Scientist: The nanobody covers a stretch of beta strands on a cupin domain-containing protein from Mycobacteriaceae, with hydrophobic side chains flanked by charged ones.

The target is MLLAGPASATPGTGVQVETLSKNTVNGVDYIVTQITVAPGGGTGWHYHPGEVFGFIKEGTMTHYGPNCLVDDVFATGVPVKEGVGPGFVHNGRNEGSTPLVMEVVYINPVGTPLSVEVPEPENCTIP

The starting binder is EVQLVESGGGVVQPGGSLRLSCVASRIISDFSFFAWYRQTPGNQRDWLATIFGPDIIYYADSVKGRFTVSRDNAKNTVYLQMNSLRPEDTALYYCRDFFSDYWGQGTLVTVSS

Co-folded model of the target and the binder:
Amino acid sequence: MLLAGPASATPGTGVQVETLSKNTVNGVDYIVTQITVAPGGGTGWHYHPGEVFGFIKEGTMTHYGPNCLVDDVFATGVPVKEGVGPGFVHNGRNEGSTPLVMEVVYINPVGTPLSVEVPEPENCTIP
Amino acid sequence: EVQLVESGGGVVQPGGSLRLSCVASRIISDFSFFAWYRQTPGNQRDWLATIFGPDIIYYADSVKGRFTVSRDNAKNTVYLQMNSLRPEDTALYYCRDFFSDYWGQGTLVTVSS
């Protein structure tokens, strides 16, 4: 039962997260983070139960969709809008040689996680 | 449907200043996420500045120190103060509301002698 379960879905590799602000209004969390991904690192496979908006402050994010293919590449200054729910599994990786820095805004119902880690897609070698 | 209306563009000499306004049709707050962009014909829109919250503000290197973004929540308005303008700042300027993914029609800035 637990052979391919949550223990294989780590939060990512080379990732540091700093919470810049957190406010709760009418049962909704408004959370701003700065996420730094070292060269060769990545966020891991996950989806978001709430709205997520991002902005690439430094570097470039290679964005992988649920079919294990790159579906977008976000350069410095480019905004990111993620899909909501388990149908929008993705992995953001730093395939460059310098740090990737993202500013991320979560608009999330109180009591739900900011992201839900999932196993990598079938026949996918992207960690 | 959210609408954004940019204004304040015009013709100004090099070294001059202009203040652009972006009025939103929805109530904005300290948690609103806005950015300014500009575009010249035949080119992609260039990101200039982003504001989220009262103290989370970022600028592109090309405008850092010359442009200042600010917000007045009571007026549902985001501003771009542009100082020390150069001919290369001539462009159509847009604001963007990231939560509604909406663009306005823009406001034209022309810097020429």

Numbering runs sequentially along each chain, with no antibody scheme. How do they meet?

Colleague: Largely through the binder's aromatic rings, in its CDR loops and framework. All structures and binding changes here are computed from a model's assessment of each interface, not measured.

Scientist: What happens with Phe52 to Ala and Tyr58 to Val? Phe52 rests on target Val32 and Val105; Tyr58 touches target Lys57 and hydrogen-bonds to Glu103.

Colleague: Predicted affinity falls, and the binder has no reliable placement. Two smaller side chains probably cover too little surface, though either could be responsible.

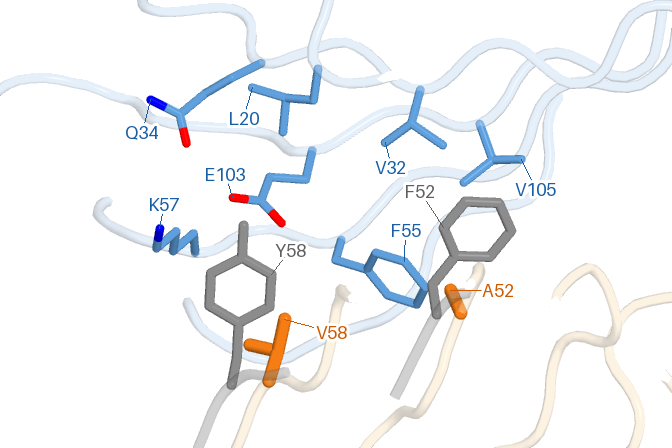
Phe52 to Ala and Tyr58 to Val near target Val32, Lys57, Glu103 and Val105, with old side chains gray, new ones orange and target residues blue. In every panel, a dashed line is a polar contact in that particular model; the text goes by what most predictions agree on, which may be fewer bonds.

Scientist: And Asp101 to Lys? That CDR3 aspartate has no steady target contact.

Colleague: Predicted affinity drops, with the pose uncertain. Contacts don't explain it, though a positive charge near target Lys81 might be unwelcome.

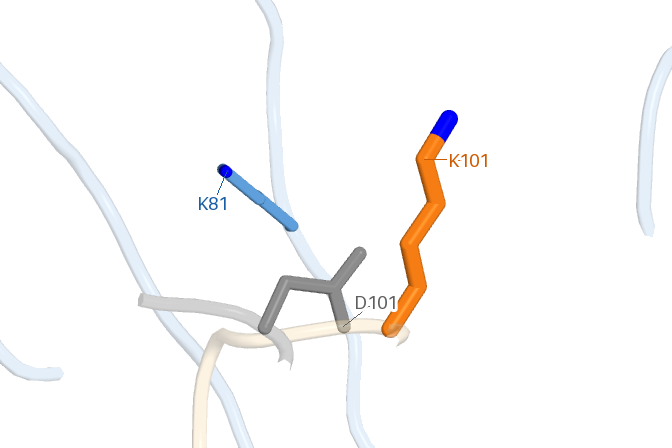
Asp101 to Lys, overlaid on the earlier pose, with target Lys81.

Scientist: Suppose Asp101 goes to Asn, and Phe98, which lies against target Pro79, goes to Gly.

Colleague: The mutant has lower predicted affinity and no settled pose. Glycine removes the side chain covering the proline and may loosen CDR3, but the two effects can't be separated.

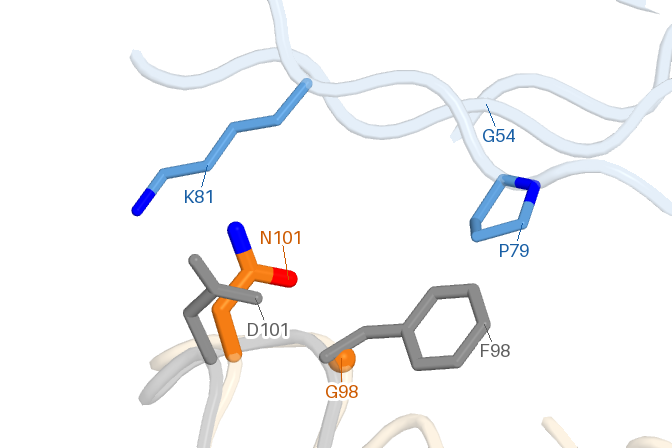
Phe98 to Gly and Asp101 to Asn, overlaid on the earlier pose, with target Pro79 and Lys81.

Scientist: How about Phe31 to Gln with Thr50 to Leu? Phe31 meets target Tyr30, while Thr50 grazes target Phe55.

Colleague: Again predicted affinity falls, without a dependable pose. Losing the ring against Tyr30 could matter, as could crowding from leucine.

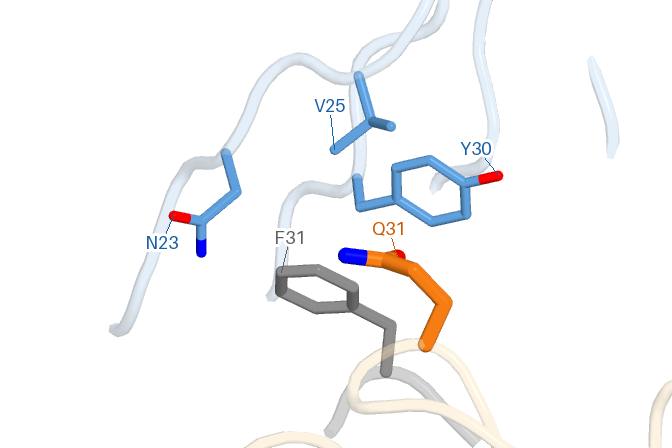
Phe31 to Gln, overlaid on the earlier pose, with target Asn23, Val25 and Tyr30.

Scientist: What of Tyr58 to Trp, at target Lys57 and Glu103, plus Asp101 to Tyr, at the position without a steady partner?

Colleague: They lower predicted affinity and leave the docking unclear. Tryptophan is bulkier and lacks tyrosine's hydroxyl, but replacing the aspartate may contribute too.

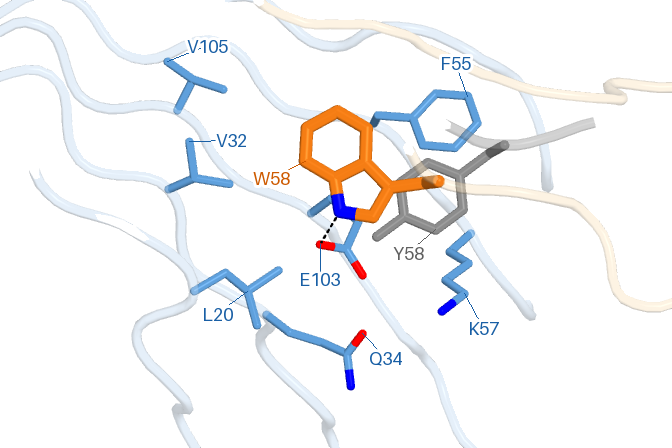
Tyr58 to Trp near target Phe55, Lys57 and Glu103.

Scientist: Phe33, in CDR1, touches target Phe53. What does Phe33 to Tyr do?

Colleague: Predicted affinity declines, and no clear pose emerges. Only a hydroxyl is added, so this greasy spot probably lacks room or a polar partner for it.

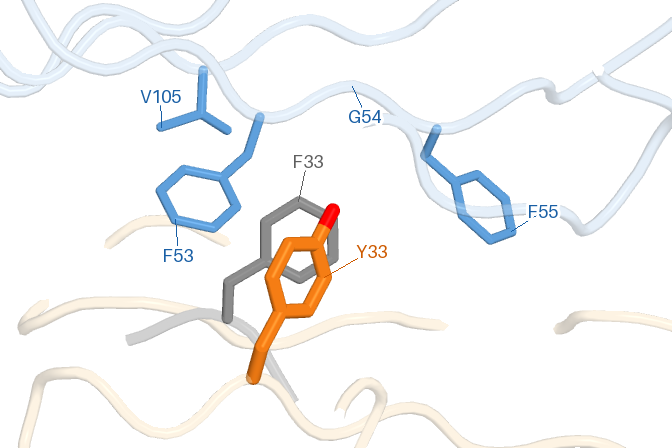
Phe33 to Tyr near target Phe53, Gly54 and Phe55.

Scientist: And Phe98 to Leu, at the contact with target Pro79?

Colleague: Predicted affinity holds about level. Leu98 only brushes target Phe53 and Lys81, while binder Tyr58 picks up target Phe55. A ring at 98 seems dispensable, but the starting sequence remains the best design so far.

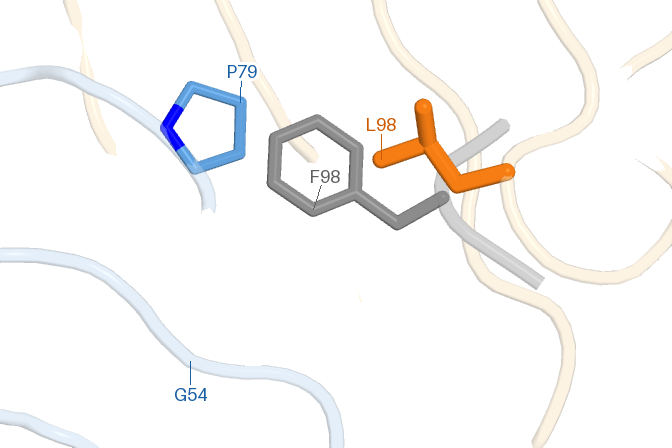
Phe98 to Leu near target Gly54 and Pro79.

Scientist: Take Phe33 to Leu with Phe98 to Val, replacing the rings on target Phe53 and Pro79.

Colleague: Predicted affinity rises, and both mutations carry forward. Val98 keeps Pro79, Leu33 lightly touches target Gly54, Phe55 and Pro79, and the pose shifts. Binder Trp47 trades target Phe55 for Val78, binder Phe52 gains Phe55, and binder Thr50 hydrogen-bonds to the target's Gly77 backbone. Binder Ile56 leaves target Val32, and binder Tyr58 loses its bond to Glu103. Smaller side chains may let the nanobody seat differently, though neither earns the credit alone.

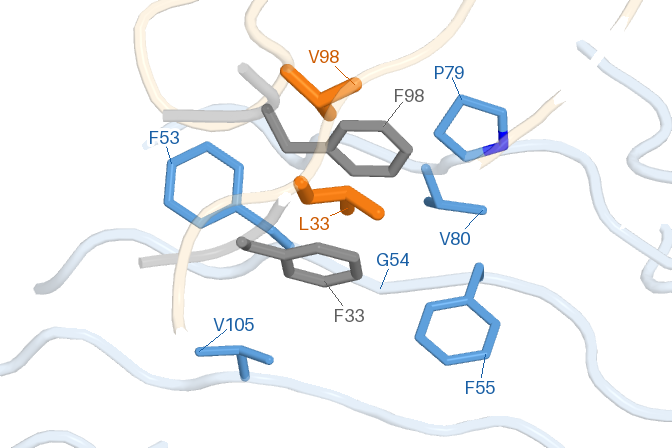
Phe33 to Leu and Phe98 to Val near target Phe53, Gly54, Phe55 and Pro79.

Scientist: From there, what about Leu33 to Gly and Phe52 to Trp? Leu33 has those light contacts, and Phe52 sits on target Phe55 and Val105.

Colleague: Predicted affinity falls sharply, with no trustworthy pose. Glycine may leave a hollow, while tryptophan may crowd its neighbors.

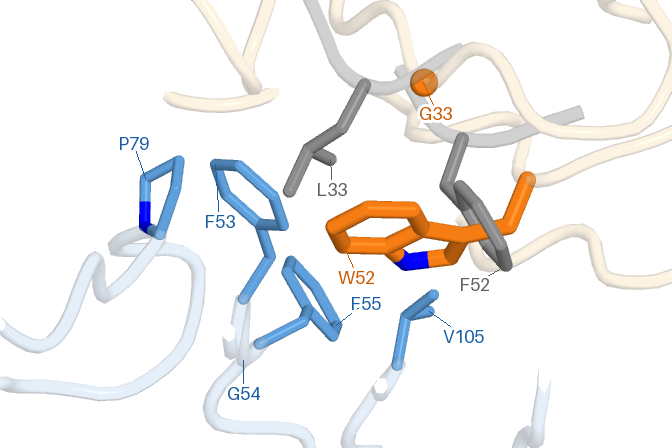
Leu33 to Gly and Phe52 to Trp near target Phe53, Phe55 and Val105.

Scientist: Thr50 bonds to the target's Gly77 backbone, and Phe99 contacts target Phe53 and Val105. What about Thr50 to Asp with Phe99 to Tyr?

Colleague: There is a large fall in predicted affinity, and the placement is unresolved. Burying a charged aspartate against backbone could be costly, though the tyrosine may share the blame.

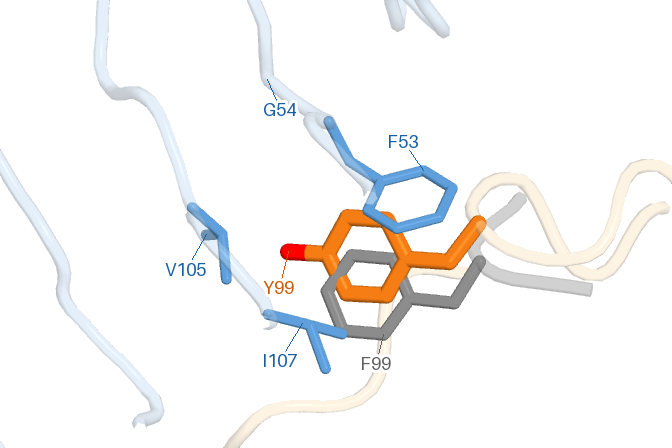
Phe99 to Tyr, overlaid on the earlier pose, with target Phe53, Val105 and Ile107.

Scientist: Tyr58 now spans target Phe55, Lys57, Thr76 and Gly77. How does Tyr58 to Gln fare with Phe99 to Leu, at target Phe53 and Val105?

Colleague: Predicted affinity drops steeply, and the model can't place the binder securely. Two broad rings disappear together, probably thinning the packing at both sites.

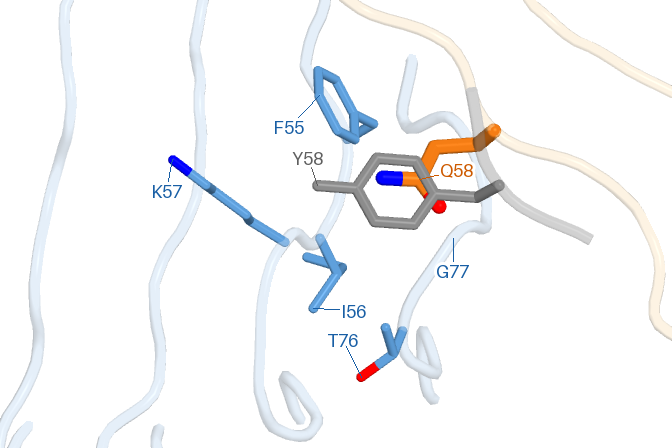
Tyr58 to Gln near target Phe55, Lys57, Thr76 and Gly77.

Scientist: And Tyr58 to Arg alone, on that same patch?

Colleague: That gives far lower predicted affinity and an uncertain pose. A flexible, positive side chain beside target Lys57 is probably a poor substitute for the ring.

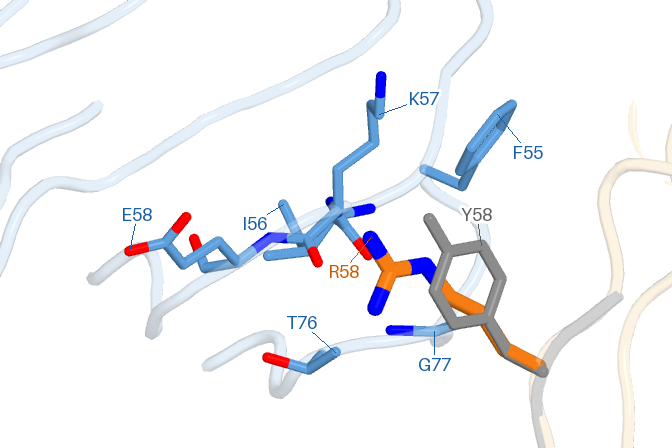
Tyr58 to Arg, overlaid on the earlier pose, with target Phe55, Lys57 and Thr76.

Scientist: What about Tyr58 to Ala, leaving a methyl there?

Colleague: Predicted affinity plunges, with no firm docking. Alanine adds no charge, so the loss of the tyrosine itself appears sufficient.

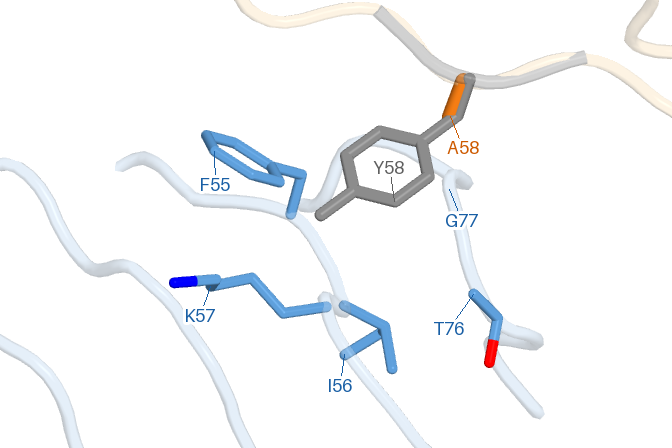
Tyr58 to Ala, overlaid on the earlier pose, with target Phe55, Lys57 and Gly77.

Scientist: Consider Phe52 to Leu with Phe99 to Tyr. Both rings touch target Val105; Phe52 also meets target Phe55, and Phe99 target Phe53.

Colleague: Predicted affinity falls. Leu52 keeps only Val105. Tyr99 contacts target Glu51 and Phe53 and makes a backbone hydrogen bond to Lys81. Binder Trp47 gains target Thr76 and a bond to the Gly77 backbone, but binder Tyr58 loses both those residues, and binder Asp101 loses a contact it had acquired with Lys81. The new bonds apparently don't repay the lost packing.

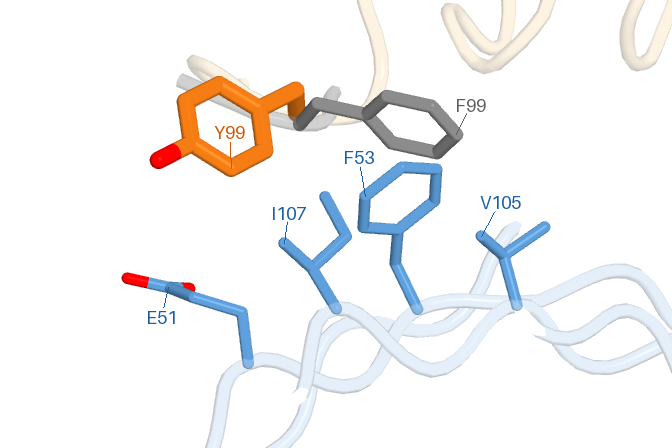
Phe99 to Tyr near target Glu51, Phe53 and Val105.

Scientist: In the best design so far, Val98 touches target Pro79 and Asp101 touches target Lys81. What about Val98 to Trp with Asp101 to Gln?

Colleague: Predicted affinity falls a long way, and the pose is in doubt. Tryptophan may be too large, or the negative charge beside Lys81 may be missed.

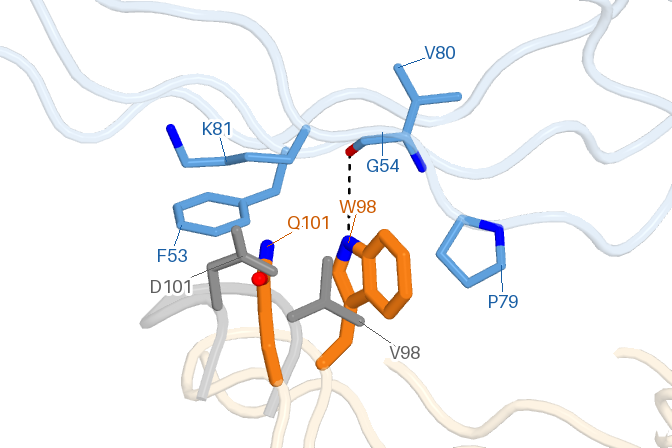
Val98 to Trp and Asp101 to Gln near target Phe53, Pro79 and Lys81.

Scientist: And Tyr58 to Val by itself, where the ring covers target Phe55, Lys57, Thr76 and Gly77?

Colleague: The mutant's predicted affinity is much lower, with no convincing pose. Hydrophobicity alone seems insufficient; the patch probably needs tyrosine's reach and flat face.

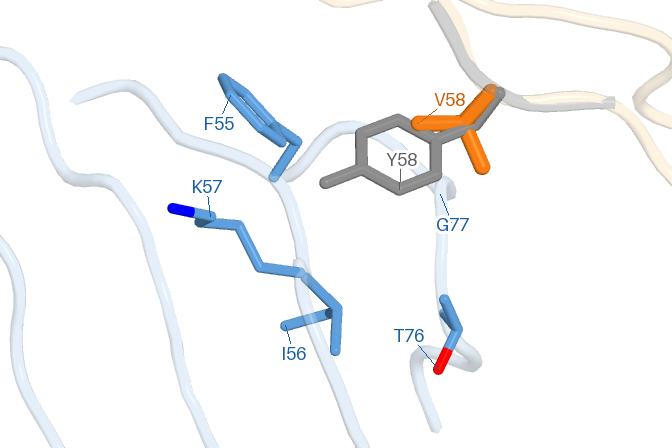
Tyr58 to Val, overlaid on the earlier pose, with target Phe55, Lys57 and Thr76.

Scientist: What does Val98 to Tyr do, at target Pro79?

Colleague: Predicted affinity rises sharply, making this the best design so far. Tyr98 keeps Pro79 and adds target Phe53 and Lys81. Binder Leu33 settles against target Phe53 and Gly54, and binder Tyr58 bonds to the target's Lys57 backbone, although binder Phe99 loses target Val105. The ring probably fills space valine left open, with its polar tip suited to the lysine's surroundings.

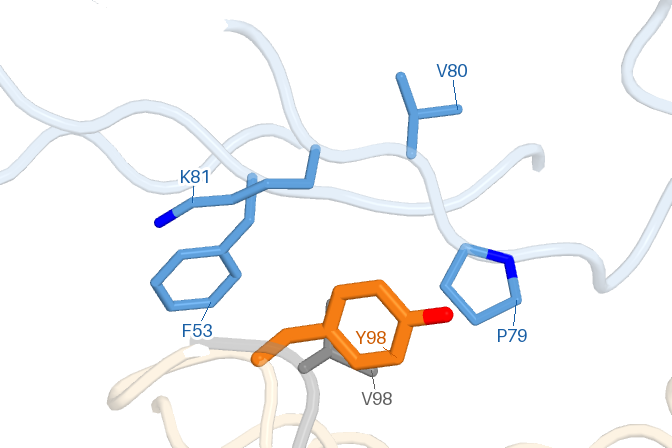
Val98 to Tyr near target Phe53, Pro79 and Lys81.

Scientist: Then what about Tyr98 to Ile with Phe99 to Arg? Tyr98 has those contacts, and Phe99 now touches target Tyr30, Phe53 and Ile107.

Colleague: Predicted affinity rises again, and both mutations are kept. Ile98 holds only Pro79. Arg99 lies along Phe53 and Ile107, forms a salt bridge with target Glu51 and makes a backbone hydrogen bond to target Lys81. Binder Leu33 gains target Phe55, while binder Asp101 loses Lys81. Arginine plausibly suits this edge, offering a greasy stem and a charged tip, but its share isn't isolated.

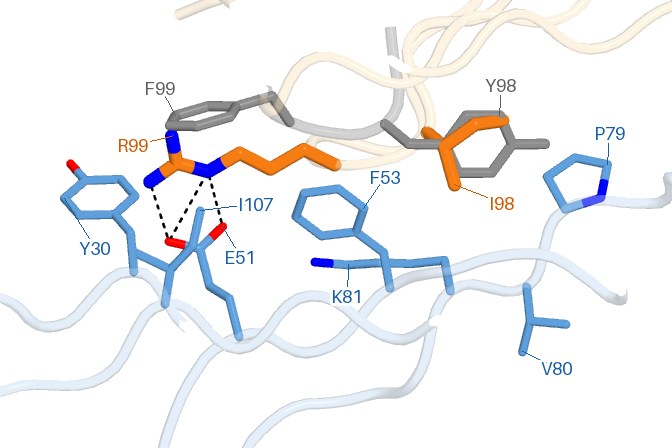
Tyr98 to Ile and Phe99 to Arg near target Glu51, Phe53, Pro79, Lys81 and Ile107.

Scientist: And Phe52 to Trp, on target Phe55 and Val105, with Arg99 to Leu, at that salt bridge?

Colleague: Predicted affinity falls heavily. Trp52 keeps both partners, and Leu99 still touches target Glu51, Phe53 and Ile107, but the salt bridge and backbone bond vanish. Binder Ile98 gains Phe53, and binder Leu33 loses Phe55. The missing polar links are a likely cause, though tryptophan's bulk may also count.

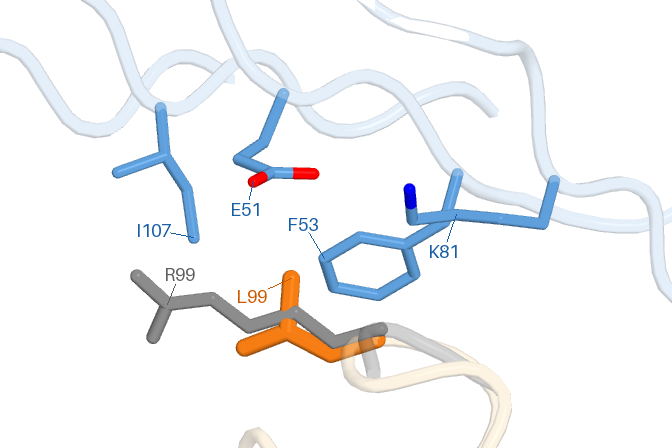
Arg99 to Leu near target Glu51, Phe53, Lys81 and Ile107.

Scientist: Which design comes out best overall?

Colleague: The one carrying Leu33, Ile98 and Arg99, with a confidently modelled interface and far higher predicted affinity than the start.

Its sequence is EVQLVESGGGVVQPGGSLRLSCVASRIISDFSLFAWYRQTPGNQRDWLATIFGPDIIYYADSVKGRFTVSRDNAKNTVYLQMNSLRPEDTALYYCRDIRSDYWGQGTLVTVSS

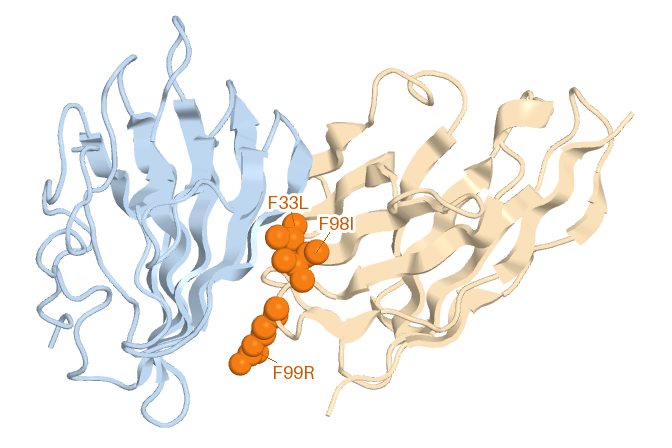
The whole final complex, target pale blue and binder pale orange, with side chains that differ from the start as orange spheres.

Scientist: So what does this target want from a binder?

Colleague: The predictions favor hydrophobic cover over target Phe53, Phe55 and Pro79, with polar links around it. On the binder, that means leucine at 33, phenylalanine at 52 against Phe55 and Val105, and, most clearly, tyrosine at 58 across Phe55, Lys57, Thr76 and Gly77. Position 98 accepts more than one shape against Pro79: tyrosine does well, as does isoleucine beside an Arg99 that pairs with target Glu51. Binder Phe31 on target Tyr30, binder Trp47 over target Gly77 to Pro79, and binder Thr50 bonded to the Gly77 backbone complete the main contacts.

The predictions disfavor replacing binder Tyr58 and, in the starting pose, tyrosine at 33 or lysine at 101. They also argue against glycine at 33 or 98, tryptophan at 52 or 98, aspartate at 50 and leucine at 99, though that evidence comes only from paired mutations.